This minibinder, 91 residues long, is designed against methyl-coenzyme M reductase operon protein D from Candidatus Methanollivieraceae. The target's gene belongs to the operon for the enzyme that makes methane in archaea. The structures and binding outcomes below all come from computer models, and nothing here has been measured.

Target sequence: MERKTEPNQEIKIFPGRLPSEKTVETFLNKIAVLKSVVSVTLSGVSTHYERRINVSGTSIPLKIQVTWIYLEIEEINDDRMREVKDVCQEVFPYGFETKIGIFRPTGKTLTSESGRSFARIDFVE

Starting design: SLKEEIEELKREILEQMKEAEKVAKSEDLTNLIRDIRKSLEKSPNPDYEVYLYELKILLREAESEKDEEAIKALKKAIEIMEKAVEKAKKQ

Here is the predicted structure of the unmutated complex.
């Protein structure tokens, strides 16, 4: 069933400390099973960083040191926010902060911060 | 103009980050400071709230290493970044 009554909302997630690649891997796999999550964008910096992570059975290279994350959420509500925050509490041992809004996840918005590195994963087809 | 004021604050932040980079004791902290500084320097329209968050991450790393000189420079960078965040909200 398609429900397109409101624009998708986004959540910015700011871990209290730099997450490891294992933490990023665990986060992505737990978030991937939440049906309300449309996409995840990882933002970070390049430090000659290269790891491999497994997301939903697929091995991918992680070439940025992630500092913060944002999620695109279909039809956000209190229950879906609780699901996301529960994942964050489970995987970020030093805490986290969140901001909710409708950010501009277009290529122009992301590329206008061209000093940043981004990796996007789409979960909905 | 407000844009010119923010650019001056950006230059001041970069200067303090260069000082932190110079005095940081560990190679890992130095490399992280450098990467974030270069990211900010290359960003023509940075999201200052994100960089404020990242400066706070750097401060926490410096504190865990008890790197007092890096802490001093990073705190100055944070104070200036807080001004940039407030001015950017007015644009």
């Amino acid at each position: 069933m398609e429900r397109k009554t409101e624009p998708n909302q986004e959540i910015k997630i700011f871990p209290g400390r730099l997450p490891s690649e294992k933490t990023v891997e665990t986060f992505l796999n737990k978030i991937a099973v939440l049906k309300s999550v449309v996409s995840v964008t990882l933002s970070g910096v390049s430090t000659h960083y290269e790891r491999r992570i497994n997301v939903s059975g697929t091995s991918i290279p992680l070439k940025i040191q992630v500092t913060w994350i944002y999620l695109e959420i279909e039809e956000i509500n209190d229950d879906r926010m609780r699901e996301v925050k529960d994942v964050c509490q489970e995987v970020f041992p030093y805490g986290f902060e969140t901001k909710i809004g409708i950010f501009r996840p277009t290529g122009k918005t992301l590329t206008s911060e061209s000093g940043r590195s981004f990796a996007r994963i789409d979960f909905v087809e | 103009s407000l844009k010119e004021e923010i650019e001056e604050l950006k230059r001041e932040i970069l200067e303090q980050m260069k000082e932190a980079e110079k005095v940081a004791k560990s190679e890992d902290l130095t490399n992280l400071i450098r990467d974030i500084r270069k990211s900010l320097e290359k960003s023509p329209n940075p999201d200052y709230e994100v960089y404020l968050y990242e400066l706070k991450i750097l401060l926490r790393e410096a504190e865990s290493e008890k790197d007092e000189e890096a802490i001093k420079a990073l705190k100055k960078a944070i104070e200036i970044m807080e001004k940039a965040v407030e001015k950017a909200k007015k644009q």

The binder meets the target mainly through its second and third helices and the loop between them. On helix 3, Val50 and Tyr53 lie against the target's Phe14 and Trp68, and Tyr53 also reaches Pro15 and hydrogen-bonds to the backbone of Pro15 and Thr67. Ile57 covers the target's Arg17 and Leu18, while Arg60 hydrogen-bonds to the backbone of Gly16. Charge pairs surround this patch: binder Asp47 with target Lys12, Glu49 with Lys99, and Glu54 with Arg116. On helix 2, Asp35 sits by the target's Val45 and Thr47, and Ser39 hydrogen-bonds to the backbone of Gly115.

Each design below changes the parent sequence, meaning the best design so far, in two or three places at once.

## Design 1: Tyr51 and Glu54

The substitutions are Y51H and E54W, both on helix 3. Tyr51 makes only light contact with the target's Arg116. Glu54 does more, with a hydrogen bond to Thr67, contact along that residue, and a salt bridge to Arg116.

Predicted affinity decreases sharply, and the starting design remains the parent sequence. The model no longer finds a placement it trusts, so there are no new contacts to read. A likely factor is charge: tryptophan is large and neutral, and cannot replace glutamate's pairing with Arg116. The histidine may also contribute.

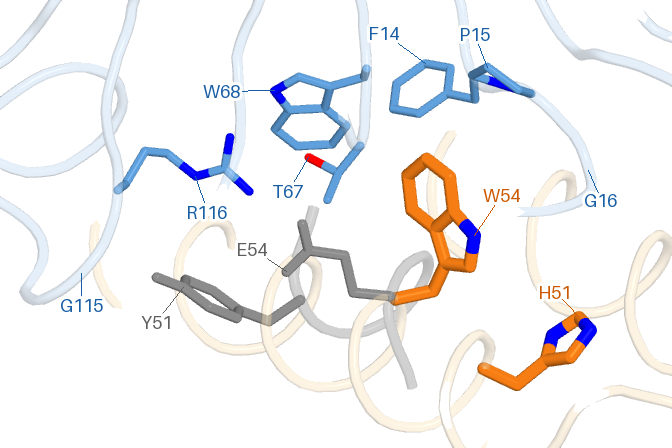
Y51H and E54W near the target's Thr67, Trp68 and Arg116, with the old side chains in gray, the new ones in orange and the target's residues in blue. These views use one predicted model apiece and draw its polar contacts as dashes; the text goes by what most predictions agree on, which may be fewer bonds.

## Design 2: Val50, Tyr53 and Ile57

Three substitutions fall along helix 3: V50T, Y53A and I57M. In the parent sequence, Val50 and Tyr53 cover the target's Phe14 and Trp68, with Tyr53 adding its contact with Pro15 and its two hydrogen bonds to the target's backbone. Ile57 lies against Arg17 and Leu18.

This design comes out ahead in the prediction, and all three substitutions carry forward. Thr50 keeps Phe14 and Trp68, while Ala53 retains only Phe14. Met57 now touches Gly16, Arg17, Leu18 and Thr67. Nearby, the binder's Arg60 settles against Gly16 and Arg17, and Glu61 forms a salt bridge with Arg17, though Asp35 loses its hydrogen bond to the backbone of Thr47. Methionine's longer side chain may explain its wider reach, but the gain belongs to the set of three.

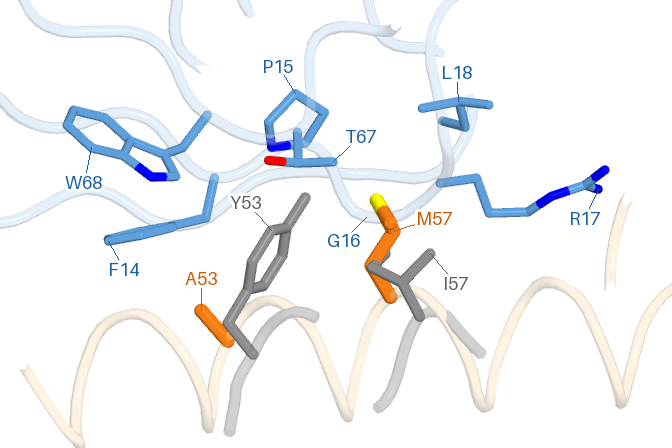
V50T's neighbors Y53A and I57M, shown with the target's Phe14, Arg17, Leu18 and Thr67.

## Design 3: Glu61 and Ser64

Further along helix 3, the substitutions are E61P and S64T. Glu61 lies along the target's Arg17, forms a salt bridge with it, and hydrogen-bonds to the backbone of Leu18. Ser64 hydrogen-bonds to Arg17.

The pair is predicted to weaken binding by a large margin, so neither is kept. Pro61 and Thr64 make no lasting contact with the target. Asp35 recovers its hydrogen bond to the backbone of Thr47 and Met57 reaches Pro15, but the binder's Arg60 leaves Gly16 and sits near the target's Arg17, like charge by like charge. Losing the negative charge of Glu61 probably leaves Arg17 poorly matched.

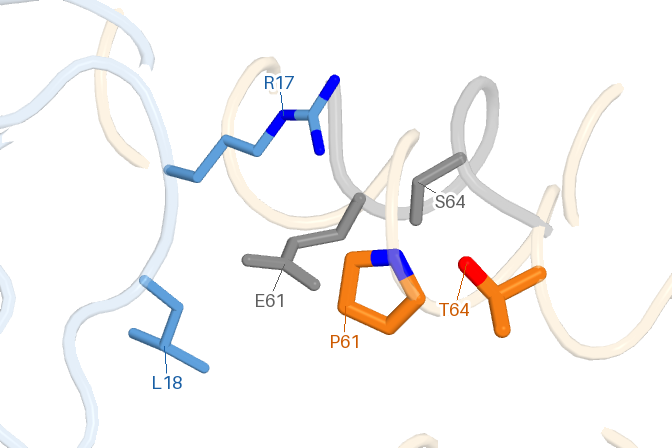
E61P and S64T beside the target's Arg17 and Leu18.

## Design 4: Pro44 and Lys56

P44I changes the loop before helix 3, and K56I changes helix 3 itself. Pro44 has no stable contact with the target, and Lys56 only grazes Gly16.

Predicted binding is reduced, again by a wide margin, and the parent sequence stands. Neither isoleucine gains a stable contact. Elsewhere, the binder's Ile36 moves against Val45 and Ser39 hydrogen-bonds to the backbone of Gly115, while Asp35 gives up a hydrogen bond to Thr47. These small exchanges don't account for so large a drop.

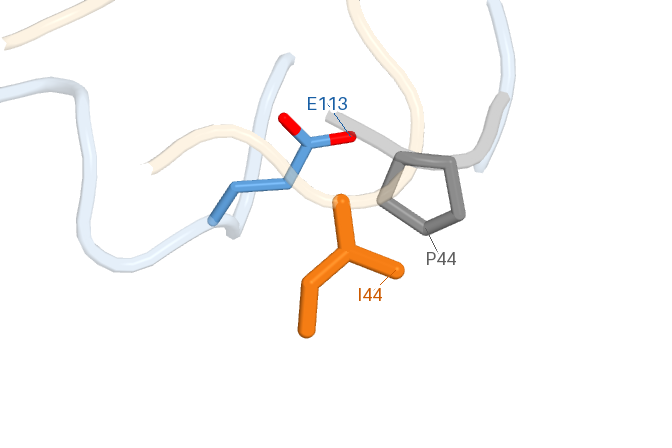
P44I in the binder's loop, with the target's Glu113.

## Design 5: Glu54 and Glu61

Both substitutions shorten an acidic residue's side chain: E54S, which also removes the charge, and E61D, which keeps it. Glu54 hydrogen-bonds to the target's Thr67, lies against Thr67 and Trp68, and pairs with Arg116. Glu61 holds Arg17 and the backbone of Leu18.

The design falls far behind in the prediction, and both glutamates stay in the parent sequence. The binder shifts on the target. Ser54 has only light contacts with Leu18, Val45 and Thr67, whereas Asp61 keeps its salt bridge with Arg17 but not its hydrogen bond to Leu18's backbone. Asp35 loses its contacts, and the salt bridge between binder Asp47 and target Lys12 disappears. Serine's small, neutral side chain offers nothing to balance Arg116, which may help explain the shift.

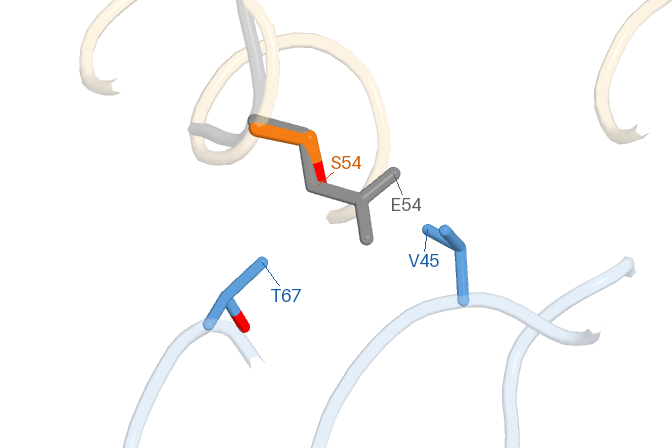
E54S near the target's Val45 and Thr67, with the old binder laid onto the new pose.

## Design 6: Asp35, Glu54 and Arg60

Here D35L on helix 2 joins E54K and R60F on helix 3. Asp35 touches the target's Val45 and hydrogen-bonds to Thr47. Glu54 has the contacts described above, and Arg60 lies against Gly16 and Arg17 while hydrogen-bonding to the backbone of Gly16.

Predicted affinity decreases greatly; none of the three is adopted. The modelled complex has no dependable arrangement, so the fate of each contact is unknown. Lys54 would place a positive charge where the parent sequence pairs a negative one with Arg116, a probable source of repulsion.

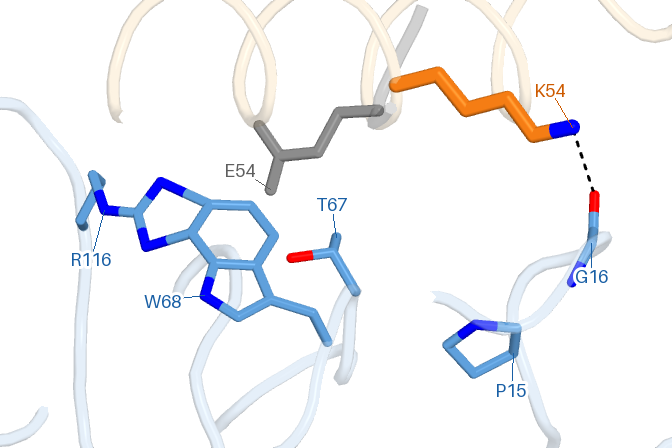
E54K with the target's Thr67, Trp68 and Arg116.

## Design 7: Asp35, Thr50 and Glu61

The substitutions are D35H, T50V and E61Q. Asp35 contacts the target's Val45 and Thr47, Thr50 lies against Phe14 and Trp68, and Glu61 pairs with Arg17. T50V restores the starting design's residue at that position.

This set, too, is predicted to weaken binding severely, and the parent sequence is unchanged. No reliable pose emerges. Glutamine is close to glutamate in size but carries no charge, so the lost pairing with Arg17 is one plausible cause. The three effects cannot be separated.

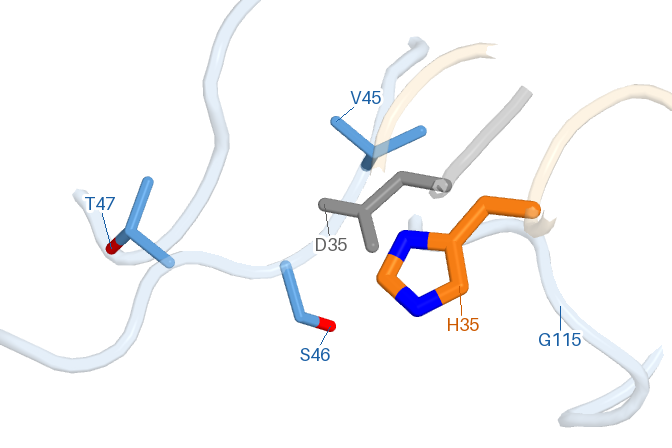
D35H with the target's Val45, Ser46, Thr47 and Gly115.

## Design 8: Leu14 and Ser39

L14I lies on helix 1, where Leu14 has no stable contact with the target. S39A lies on helix 2, where Ser39 lightly touches the target's Ser114, Gly115 and Arg116.

Predicted binding is improved by a large step, and both substitutions enter the parent sequence. Ile14 still has no direct role at the interface. Ala39 now rests against Arg116, Tyr51 joins it there, and the binder's Leu32 lies against Gln65. Asp35 loses its hydrogen bond to Thr47. A small, nonpolar alanine may sit more easily here than serine, but these modest contact changes don't fully explain the gain, and L14I may share in it.

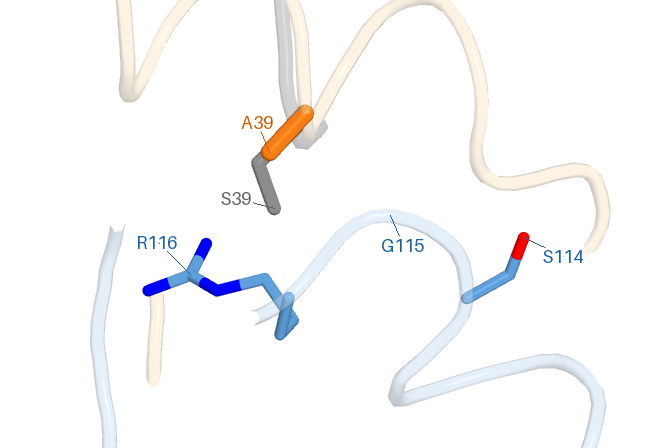
S39A with the target's Ser114, Gly115 and Arg116.

## Design 9: Ala39, Glu54 and Glu61

The substitutions are A39R, E54A and E61K. In the parent sequence, Ala39 rests against the target's Arg116, Glu54 pairs with that same arginine, and Glu61 pairs with Arg17.

The design comes out far behind in the prediction, leaving the parent sequence as it was. The model offers no trustworthy complex. The set removes two negative charges and adds two positive ones near target arginines, so charge repulsion is a likely contributor.

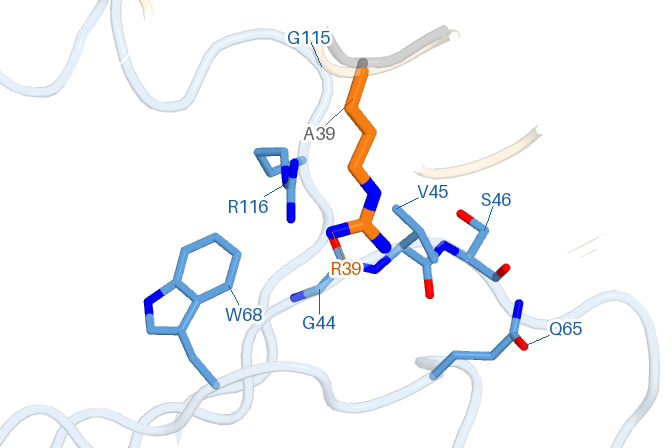
A39R near the target's Val45, Gln65 and Arg116, with the variant laid onto the earlier design's pose.

## Design 10: Asn31, Ile36 and Ser43

N31S and I36F fall on helix 2, and S43P in the loop after it. Asn31 has no stable contact with the target, Ile36 brushes Val45 and Thr67, and Ser43 hydrogen-bonds to the backbone of Thr111.

Predicted affinity drops heavily, and all three original residues remain. The placement becomes uncertain. Proline's side chain cannot make serine's hydrogen bond to Thr111, which may matter, though the larger Phe36 could be equally important.

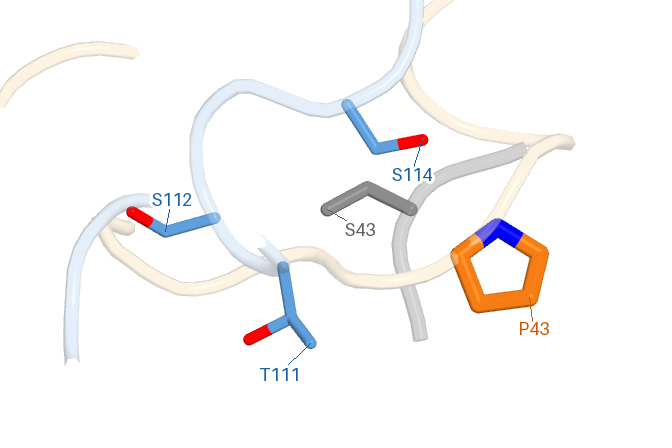
S43P with the target's Thr111, Ser112 and Ser114, the variant laid onto the earlier design's pose.

## Design 11: Leu32 and Met57

L32M and M57L exchange one nonpolar side chain for another. Leu32 lies against the target's Leu18 and Gln65; Met57 spans Gly16, Arg17, Leu18 and Thr67.

Even so, predicted binding is much reduced, and the parent sequence keeps Leu32 and Met57. No settled pose is available to show why. Since polarity hardly changes, side-chain shape may be what counts, but that remains a guess.

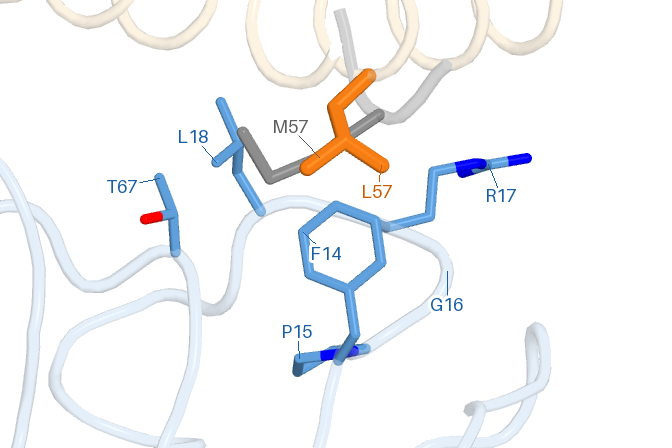
M57L with the target's Gly16, Arg17, Leu18 and Thr67.

## Design 12: Lys42, Pro46 and Arg60

The substitutions are K42I at the end of helix 2, P46A in the loop and R60K on helix 3. Lys42 and Pro46 lightly touch the target's Ser114 and Ser112. Arg60 lies against Gly16 and Arg17 and hydrogen-bonds to the backbone of Gly16.

The set is predicted to weaken binding strongly and is not carried forward. The binder takes up a different pose, in which Ile42 covers Arg17 and Leu18 while Ala46 and Lys60 have no stable contacts. A nonpolar residue at position 42 may favor this other arrangement.

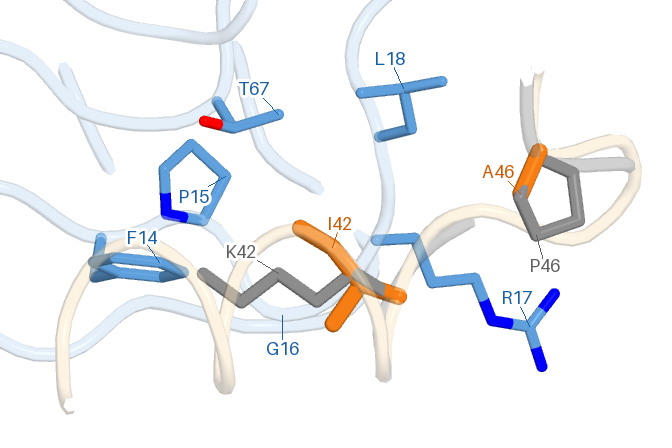
K42I and P46A near the target's Arg17 and Leu18, with the old binder laid onto the new pose.

## Design 13: Lys25 and Thr50

K25D changes a loop residue with no stable contact. T50E changes helix 3, where Thr50 hydrogen-bonds to the target's Lys12 and lies against Phe14 and Trp68.

Predicted affinity decreases by a large amount, and neither substitution is kept. Yet Glu50 forms a salt bridge with Lys12, stays against Phe14 and Trp68, and hydrogen-bonds to Tyr70. Ala39 and Lys42 also gain contacts, with Gly115 and Ser114. The contacts alone don't explain the loss; a possible cost is placing a charge beside two aromatic residues.

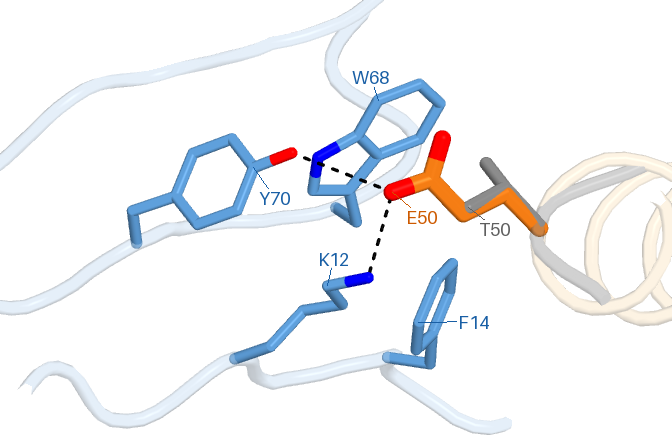
T50E with the target's Lys12, Phe14, Trp68 and Tyr70.

## Design 14: Arg60 and Ser64

R60Q and S64Q sit one helical turn apart. Arg60 contacts the target's Gly16 and Arg17, including the hydrogen bond to Gly16's backbone, and Ser64 hydrogen-bonds to Arg17.

This design comes out behind in the prediction, so the parent sequence holds. Gln60 still lies against Arg17 but loses Gly16, and Gln64 has only a light touch on Arg17. Ala39 gains contact with Gly115. Glutamine is shorter than arginine, which may account for the lost reach at position 60.

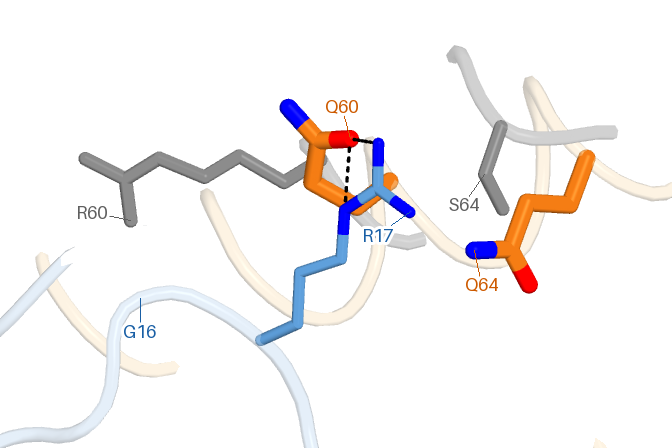
R60Q and S64Q with the target's Gly16 and Arg17.

## Design 15: Met57 and Arg60

M57G and R60K alter neighboring contacts on helix 3. Met57 covers the target's Gly16, Arg17, Leu18 and Thr67, and Arg60 holds Gly16 and Arg17.

Predicted binding is greatly reduced, and both original residues stay. The model cannot place the binder with confidence. Glycine has no side chain to cover the surface that Met57 occupies, a likely part of the loss.

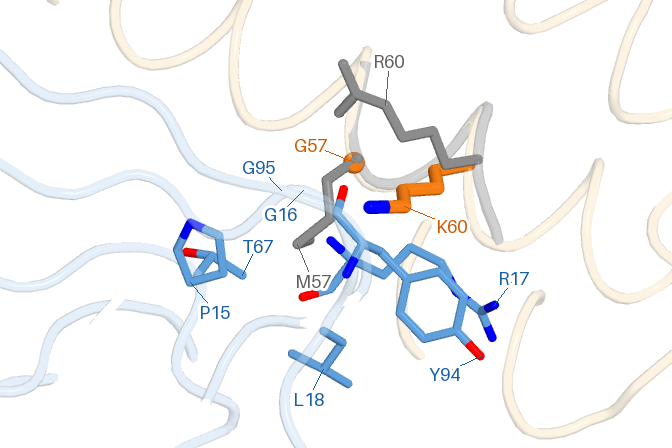
M57G and R60K near the target's Gly16, Arg17 and Leu18, with the variant laid onto the earlier design's pose.

## Design 16: Asp28 and Glu54

D28L lies on helix 2, where Asp28 has no stable contact with the target. E54S again replaces the glutamate that contacts Thr67 and Trp68 and pairs with Arg116.

The design is predicted to weaken binding markedly, and the parent sequence stays unchanged. Its pose is unresolved. Loss of the negative charge facing Arg116 is a reasonable suspect, though D28L also adds a nonpolar residue whose effect is unknown.

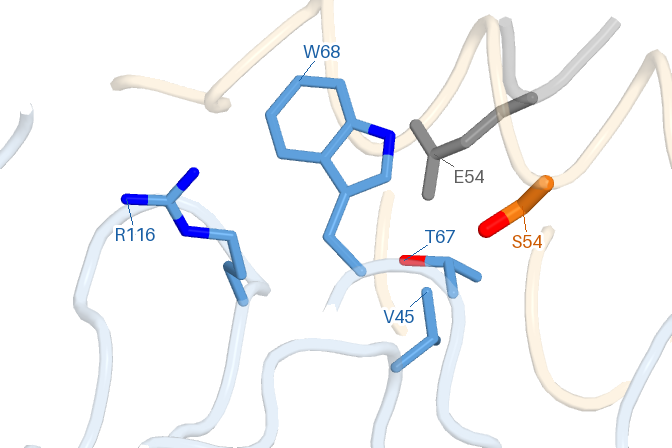
E54S with the target's Val45, Thr67, Trp68 and Arg116.

## The best design and what the target wants

The best prediction belongs to Design 8, well ahead of the starting design. It carries L14I, S39A, V50T, Y53A and I57M.

Final sequence: SLKEEIEELKREIIEQMKEAEKVAKSEDLTNLIRDIRKALEKSPNPDYETYLAELKMLLREAESEKDEEAIKALKKAIEIMEKAVEKAKKQ

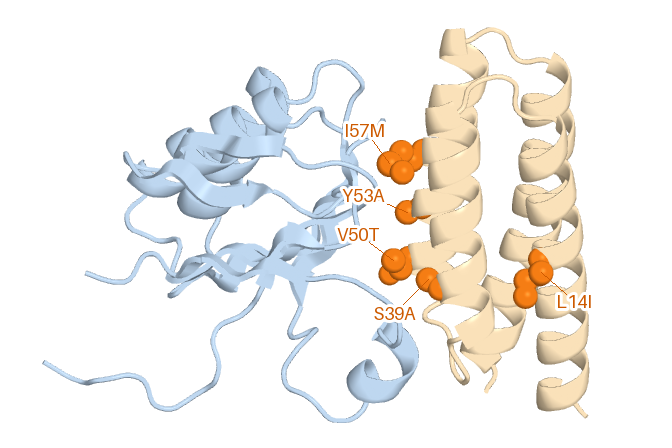
The whole final complex, with the target in pale blue, the binder in pale orange and the side chains that differ from the start as orange spheres.

The predictions favor a binder whose third helix carries most of the interface. Position 54 appears to need glutamate, facing the target's Thr67, Trp68 and Arg116: tryptophan, serine, lysine and alanine all appear in weaker designs. Position 61 also favors glutamate, beside Arg17 and Leu18. Even aspartate, which keeps the charge, belongs to a losing pair.

Between them, position 57 favors a long, flexible nonpolar side chain; methionine arrives in an improved set, while leucine and glycine appear in weaker ones. Position 60 favors arginine over lysine, glutamine or phenylalanine. At position 50, threonine suits the patch around Lys12, Phe14 and Trp68, and added charge looks unhelpful. Alanine is accepted at position 53.

On helix 2, a small alanine at position 39 fits beside Arg116, and arginine there is best avoided. Aspartate at 35, serine at 43 and serine at 64 also look worth keeping. The acidic residues at 47 and 49 pair with Lys12 and Lys99, but no design changes them directly.

The broad advice is to keep negative charge opposite the target's arginines, avoid adding positive charge there, and treat new contacts alone as weak evidence. Because every design combines substitutions, these preferences remain provisional at each single position.